Side-chain substitutions in a minibinder against a Sel1 repeat protein

The site on this Sel1 repeat family protein from Reyranella soli mixes methionines, leucines and aromatic rings with charged groups. A binder has to cover the nonpolar surface while compensating any polar group that it shields from water.

Target sequence: MGADRGDPACQSMLGLLYFRGQGVPQDYVLAHKWLNLAASAAEPDAVGWRDQIASMMTSQQIAEAQRLARDWKPK

Starting binder, 87 residues with two helices facing the target: SREIEKVKKEIRKTAREYMKITKKAHKLLKKYDKKAKKIKKSGEGSEEKLKKLEEKYQKEDAKIDKKLEKPLKKFYELEEKLEKLLQ

Here is the predicted structure of the unmutated complex.
């Protein structure tokens, strides 16, 4: 998948799929992870999406999503 | 290979179309959040007004979900095609 290859547009799309629960079960932790990765690659609008999702998360969920993004490596 | 790069380019284009349509959902949510805040401030009768607002939001959001179906299907088809090319 393009998100796993490090493509920022694919990372943003995957984050939004998890945010909306479209084709995958809704998961705000995974949504934040993928949007954070896209945002660090300067993908347009990714910061806005990430921050909107963060407003619906606990601090523990945000910390886990940030850890997942830090530990992520492209394949 | 040229075919691999061509498919990657089409995947990115499709992902960006999906995101462009999703921007409409973001604007819709912001609009309804504003309306909901105004209703909560008014106090009286707010529960029934909020229920009607939520129903209207859900109808409009479902139209956006419908528009997202085609680019989502195309995205997964292209990703599967790329997977086969990378074998």
């Amino acid at each position: 998948m393009g998100a796993d290859r490090g493509d920022p547009a694919c990372q943003s799309m995957l984050g939004l799929l998890y945010f909306r629960g479209q084709g995958v079960p809704q998961d705000y932790v995974l949504a934040h992870k993928w949007l954070n990765l896209a945002a660090s690659a300067a993908e347009p609008d990714a910061v806005g999406w990430r921050d909107q999702i963060a407003s619906m998360m606990t601090s523990q969920q945000i910390a886990e999503a940030q850890r997942l993004a830090r530990d992520w490596k492209p394949k | 290979s040229r075919e691999i790069e061509k498919v990657k380019k089409e995947i990115r284009k499709t992902a960006r179309e999906y995101m462009k349509i999703t921007k409409k959902a973001h604007k819709l949510l912001k609009k309804y959040d504003k309306k909901a805040k105004k209703i909560k401030k008014s106090g009286e009768g707010s529960e029934e007004k909020l229920k009607k607002l939520e129903e209207k939001y859900q109808k409009e959001d479902a139209k956006i979900d419908k528009k997202l179906e085609k680019p989502l299907k195309k995205f997964y088809e292209l990703e599967e095609k790329l997977e086969k090319l990378l074998q």

All structures and binding outcomes described here were computed, and none was measured. Substitutions always refer to the binder, and each trial modified the working design, meaning the best one up to that point.

Trial 1, M19S/F75L, replaced a methionine lying against target A9, S12, M13 and L16 and a phenylalanine against target M1, C10 and M13. The model rated the variant less likely to bind, and it was dropped. The serine only grazed the surface and the leucine kept just target M13, suggesting a loss of nonpolar packing.

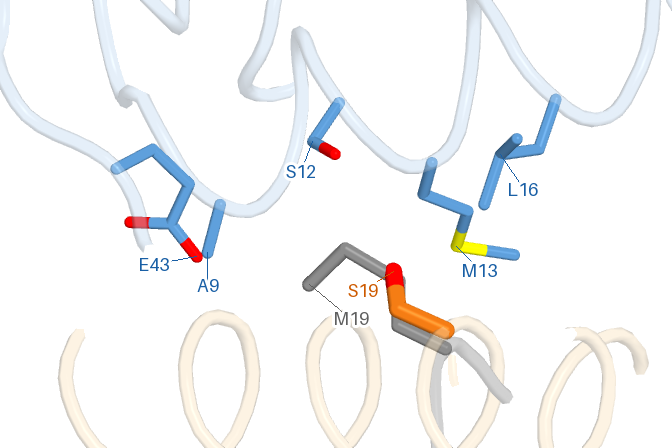
M19S near target A9, S12, M13 and L16, with the old side chain gray, the new one orange and target residues blue. Here and below, any dashes link polar atoms that lie close in one sampled model; the text counts only contacts that most of the models share.

Trial 2 was R16K/D33H/D65S. Binder R16 had touched target A9 and paired with E43, binder D33 had no steady partner, and binder D65 paired with target R20. Predicted more likely to bind, this became the working design. The lysine kept only target A9, the histidine brushed target M56, and the serine hydrogen-bonded to target R20 and, through the backbone, Q22. Those bonds may have outweighed the lost salt bridges, although no substitution was tested alone.

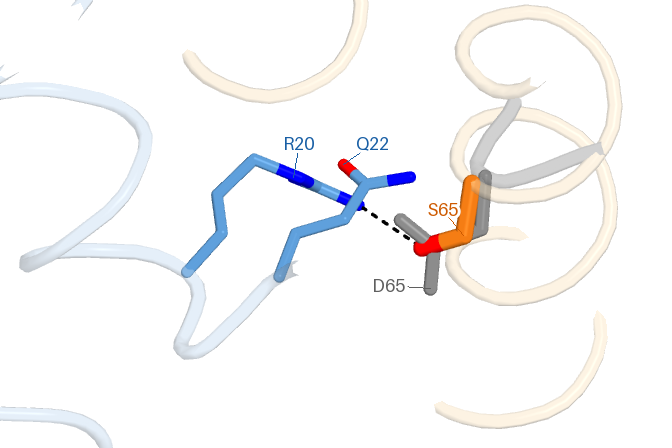
D65S beside target R20 and Q22.

In trial 3, H26E/L72Y/F75I changed the residues covering target W49 and Q52, L17 and Q22, and M1, C10 and M13, respectively. Binding became far less likely by the model. The tyrosine preserved its predecessor's contacts, but the glutamate lost a hydrogen bond to target Q52 and the isoleucine reached only M13. Either loss could have contributed.

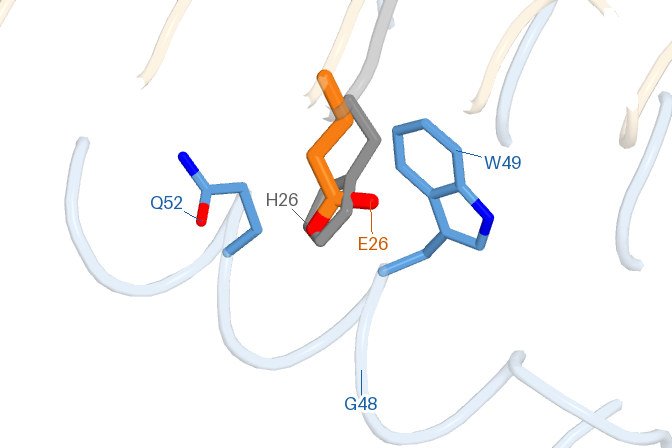
H26E beside target W49 and Q52.

Trial 4, D61N/L68V/E79L, altered an aspartate paired with target R20, a leucine against target R20 and Q22, and a glutamate engaging target M1, G2 and R5. The model judged it far less likely to bind. In a shifted pose, the asparagine hydrogen-bonded to target R20, the valine skimmed Q22 and the leucine retained only M1. A looser hold on target R20 was a plausible cause.

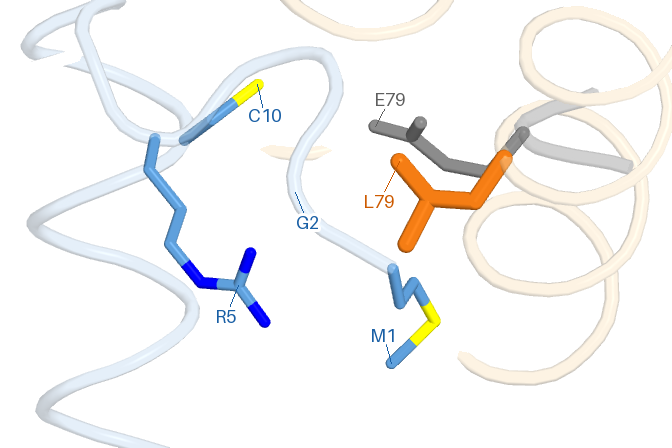
E79L with target M1, G2, R5 and C10.

Trial 5, L29D/K30L/E79V, replaced that glutamate again, along with a leucine on target F19 and Q52 and a lysine grazing Q52. The predicted likelihood of binding was about unchanged, and the working design stayed. Binder positions 29 and 30 lost contact, while the valine met target M1. The pose moved and binder R12 exchanged target D7 for E43, perhaps compensating.

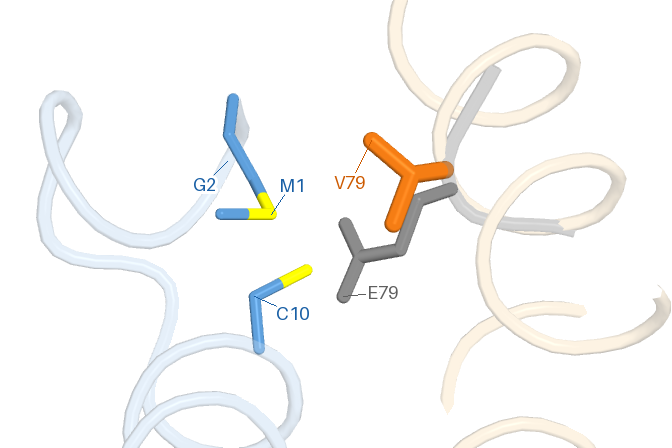
E79V near target M1, G2 and C10, with the old binder laid onto the new pose.

Trial 6, K30F/E79D, revisited the lysine near target Q52 and the glutamate at target M1, G2 and R5. It was about as likely to bind by the model and was not kept. The phenylalanine found no partner, the aspartate held target M1 and G2, and the pose shifted similarly. The salt bridge from binder position 79 thus seemed dispensable.

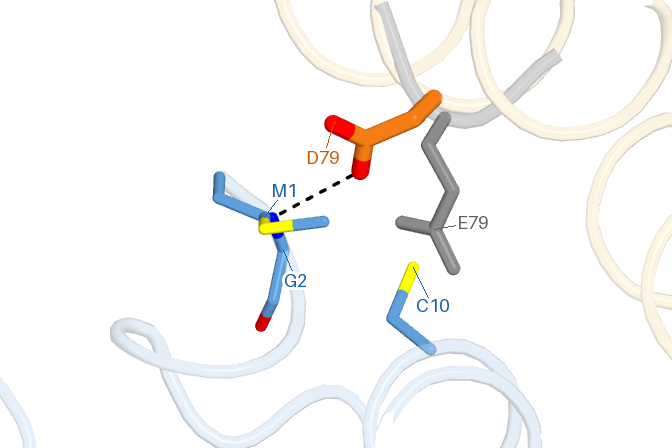
E79D near target M1, G2 and C10, with the old binder superposed on the new pose.

Trial 7 introduced R12Y/K16Y/M19T where arginine had paired with target D7, lysine touched A9, and methionine met A9, S12, L16 and W49. The model found binding less likely. Binder Y12 rested on target A9, binder Y16 had no lasting contact, and the threonine kept much of the packing. Losing the salt bridge may have mattered.

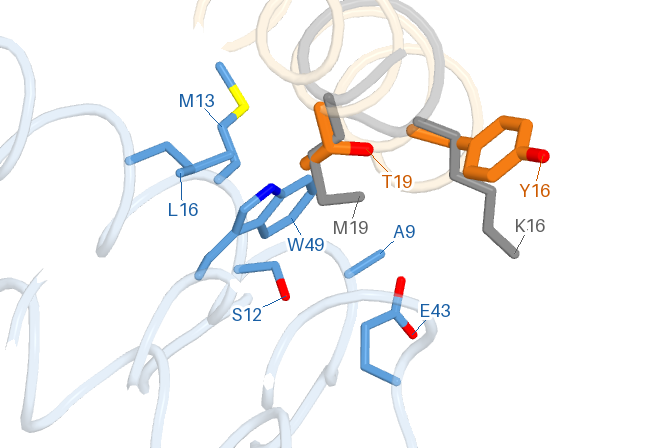
M19T and K16Y with target A9, S12, M13, L16 and W49.

Trial 8, L29V/H33L/L82H, changed the leucine on target F19 and Q52 and residues lightly touching target M56 and R5. This variant was predicted less likely to bind. The pose shifted, and the new histidine engaged target R5 and D7, apparently too little to offset the disengagement of binder positions 29 and 33. Trial 5 had tolerated lost contact at position 29, however, leaving the cause uncertain.

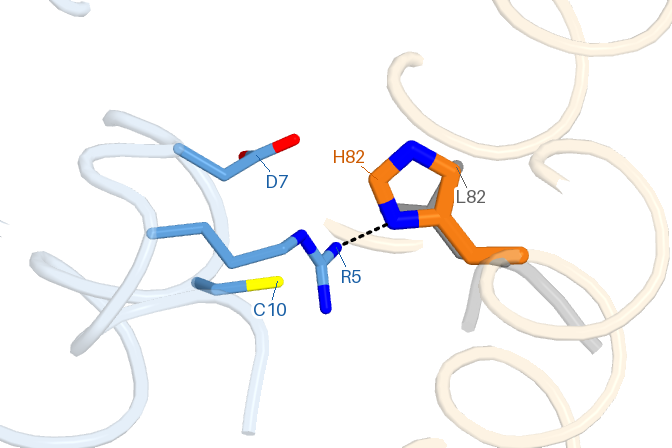
L82H near target R5 and D7, with the old binder laid onto the new pose.

Trial 9 was M19F/K23Y/H26E. The methionine had spanned target A9, S12, L16 and W49, the lysine paired with D45, and the histidine met W49 and Q52. The modelled likelihood of binding hardly moved, so the working design stood. In a shifted pose, all three new side chains reached target F19, and the tyrosine and glutamate also reached M56, possibly balancing the contacts given up.

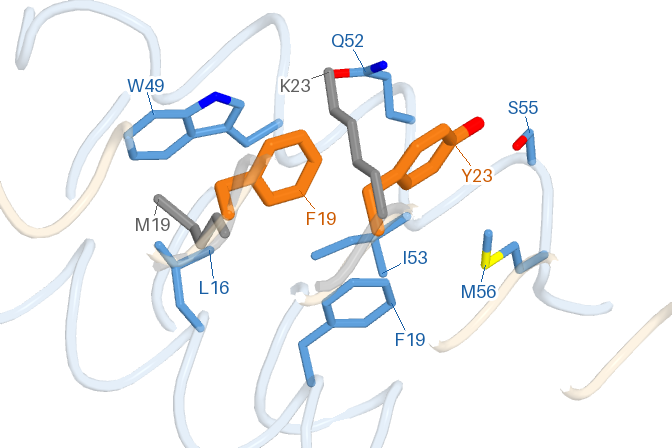
M19F and K23Y near target F19, W49, Q52 and M56, with the old binder superposed on the new pose.

Trial 10, M19Q/S65D, replaced the same methionine and the serine bonded to target R20 and Q22. By the model, it was less likely to bind. The glutamine hydrogen-bonded to target S12 and touched L16 but left A9 and W49, while the aspartate regained its salt bridge. Reduced packing, also seen at binder L29, was a possible explanation.

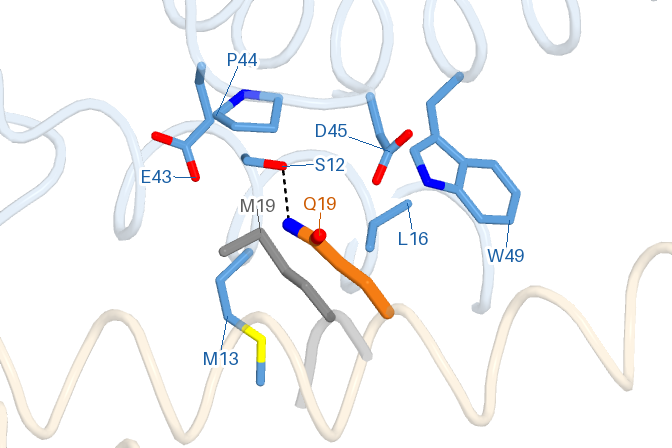
M19Q among target S12, M13, L16 and W49.

Trial 11, A15L/K16R, changed an alanine on target A9 and M13 and a lysine on A9. The result was predicted more likely to bind and was carried forward. The leucine added target S12, and binder R12 switched from target D7 to E43. Since binder R16 made no steady contact, fuller packing by the leucine seemed the likelier reason.

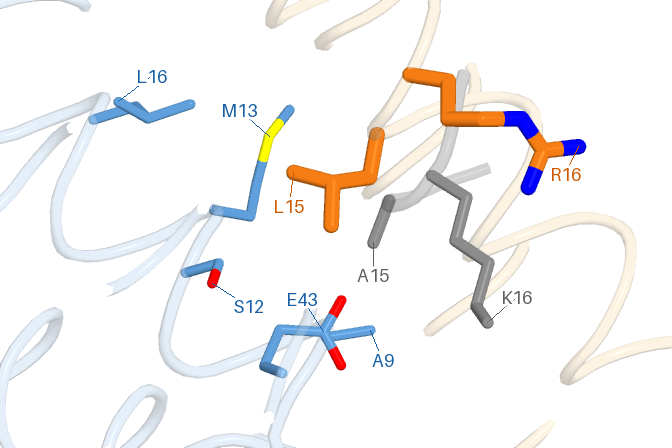
A15L and K16R with target A9, S12, M13 and E43.

Trial 12, D61K/S65Q, replaced two polar partners of target R20, the serine also bonding to Q22. The model rated binding far less likely. It could not place the binder reliably, so no new contacts could be assigned. Repulsion between the lysine and target R20 was a reasonable inference.

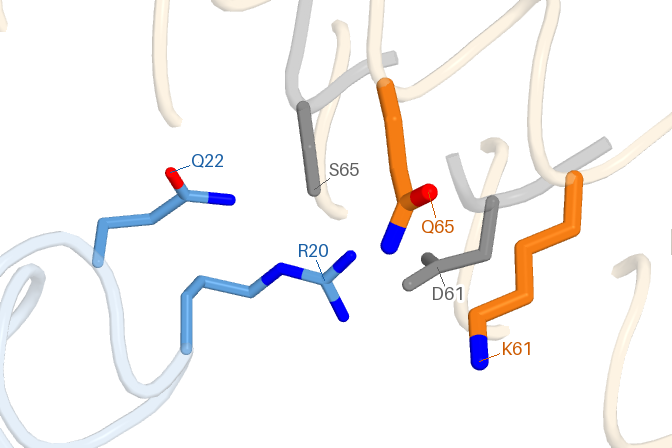
S65Q and D61K with target R20 and Q22.

Trial 13, K30L/E44K/L72A, changed a helix lysine and a loop glutamate, both without stable contacts, and a leucine on target L17. It emerged as more likely to bind in the model and became the working design. The first two positions remained free, and the alanine only brushed the target. Binder F75 and Y76 now reached target L17, with the tyrosine also bonding to the target's Q22 backbone, so the smaller residue may have let its neighbours approach.

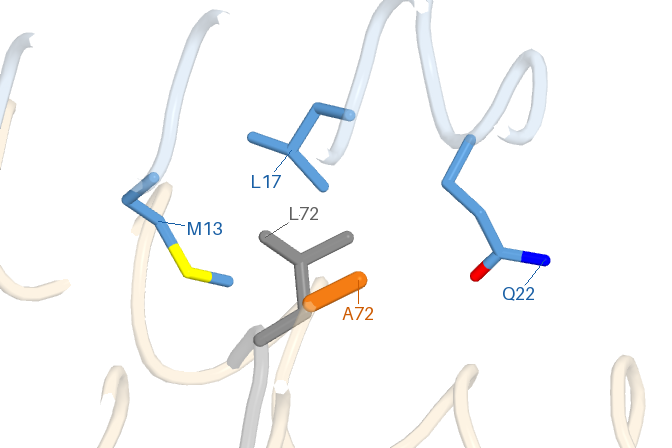
L72A beside target M13, L17 and Q22.

In trial 14, E83Q/L86F replaced a glutamate bonded to target M1 and R5 and a leucine against R5. The prediction was essentially unchanged, and neither was retained. The glutamine kept the hydrogen bond to the target's M1 backbone and the phenylalanine lay against R5, suggesting that the lost salt bridge contributed little.

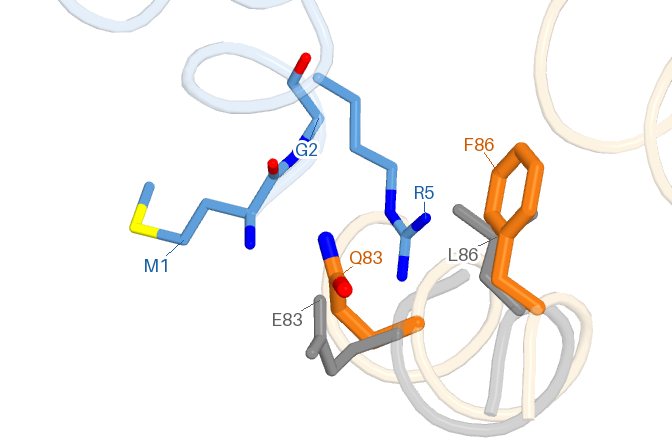
E83Q and L86F with target M1, G2 and R5.

Trial 15, M19E/H26M, replaced a methionine then touching target L16, D45 and W49 and a histidine bonded to target Q52. The model found this more likely to bind, and both were kept. The glutamate hydrogen-bonded to target W49, despite sitting near the like-charged D45, and the new methionine spread across target F19, W49, Q52 and M56. These gains, with a salt bridge from binder R16 to target E43, probably outweighed the repulsion.

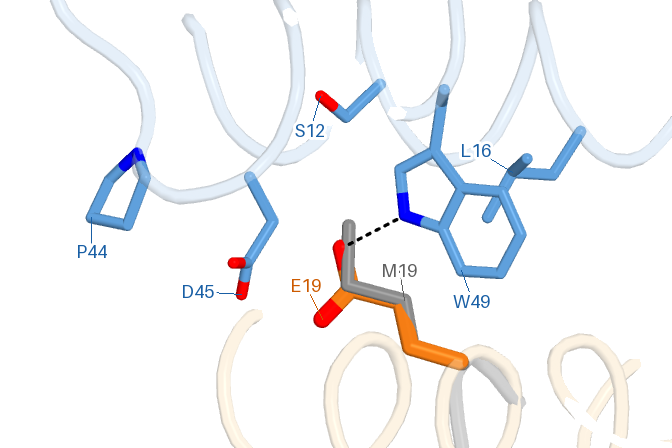
M19E near target L16, D45 and W49.

Trial 16, E19Y/L68Y/E79Y, put tyrosines at positions contacting target W49, R20, and M1 and G2, respectively. Predicted binding became far less likely. Every ring found partners, but binder I11, L15 and R16 lost contacts with target C10, S12 and E43. The added bulk may have unseated the binder's first helix.

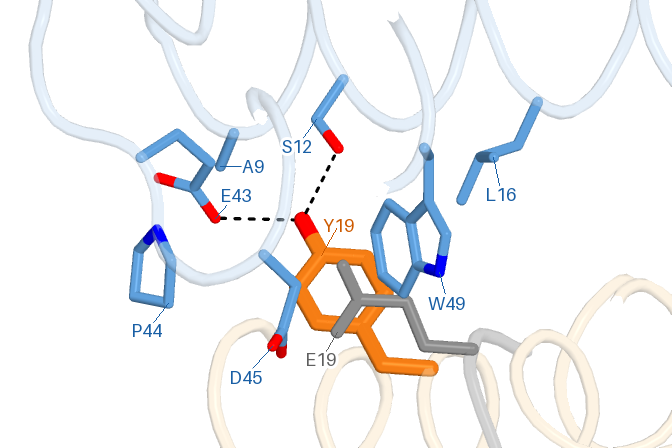
E19Y among target S12, L16, E43 and W49.

Trial 17, L68E/A72S/E83R, changed the leucine on target R20, the alanine skimming M13, L17 and Q22, and the glutamate at M1 and R5. About equally likely to bind by the model, it was not adopted. The serine stayed in light contact, and a new salt bridge from binder E68 to target R20 perhaps offset the contacts lost at binder position 83.

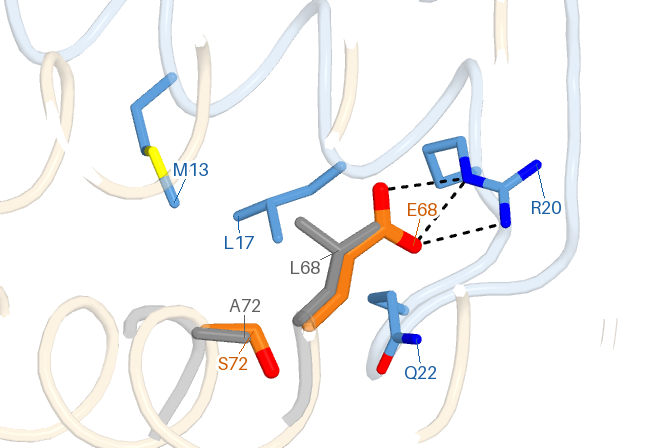
L68E and A72S with target M13, L17, R20 and Q22.

Trial 18, E19L/M26H/E83K, replaced the glutamate bonded to target W49, the methionine across F19, W49, Q52 and M56, and the glutamate at M1 and R5. The variant was far less likely to bind, according to the model. The leucine touched target L16 and W49 without a hydrogen bond, the histidine met only Q52, and the lysine had no partner. Undoing the gains of trial 15 probably explained part of the decline.

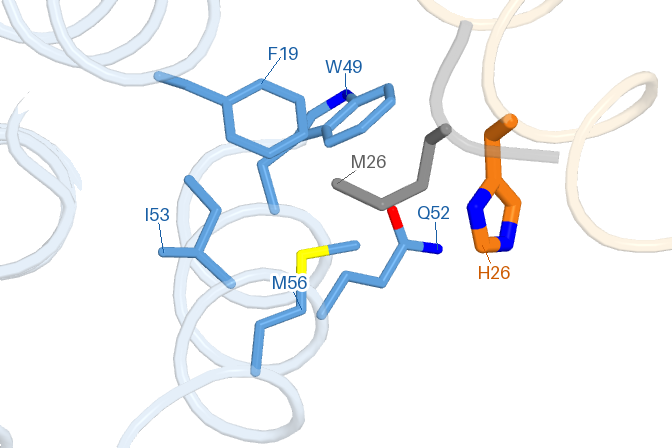
M26H among target F19, W49, Q52 and M56.

The best design was therefore that of trial 15, carrying A15L/M19E/H26M/K30L/D33H/E44K/D65S/L72A, with binder position 16 back to arginine. Its interface was modelled with confidence, and it was predicted far more likely to bind than the starting design.

Final sequence: SREIEKVKKEIRKTLREYEKITKKAMKLLLKYHKKAKKIKKSGKGSEEKLKKLEEKYQKEDAKISKKLEKPAKKFYELEEKLEKLLQ

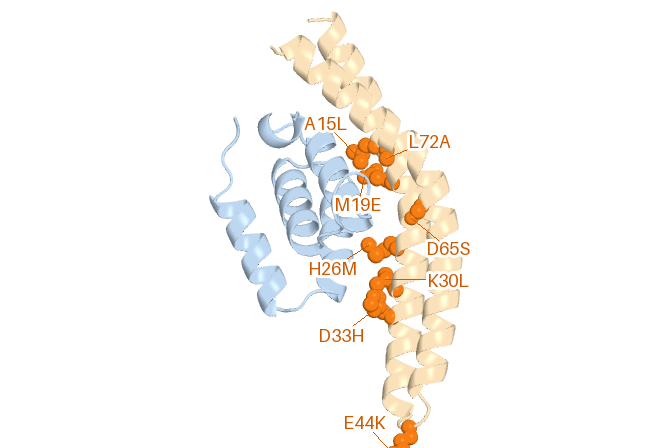
The final complex, with the target pale blue, the binder pale orange and side chains differing from the start as orange spheres.

Although grouped substitutions left individual contributions uncertain, the predictions favored nonpolar cover over two target patches. Binder L15, Y18, F75 and Y76 covered the surface around target M13 and L17, with a small residue at binder position 72. A flexible methionine at binder position 26, supported by L29, covered target F19, W49 and M56. Favored polar contacts joined binder D61 and S65 to target R20, binder R12 and R16 to target E43, and binder E19, when accompanied by M26, to target W49. Salt bridges to target R5 appeared optional. The predictions disfavored combinations that removed the acid at binder position 61, shrank binder F75, restored histidine at binder position 26, or crowded several tyrosines into the interface.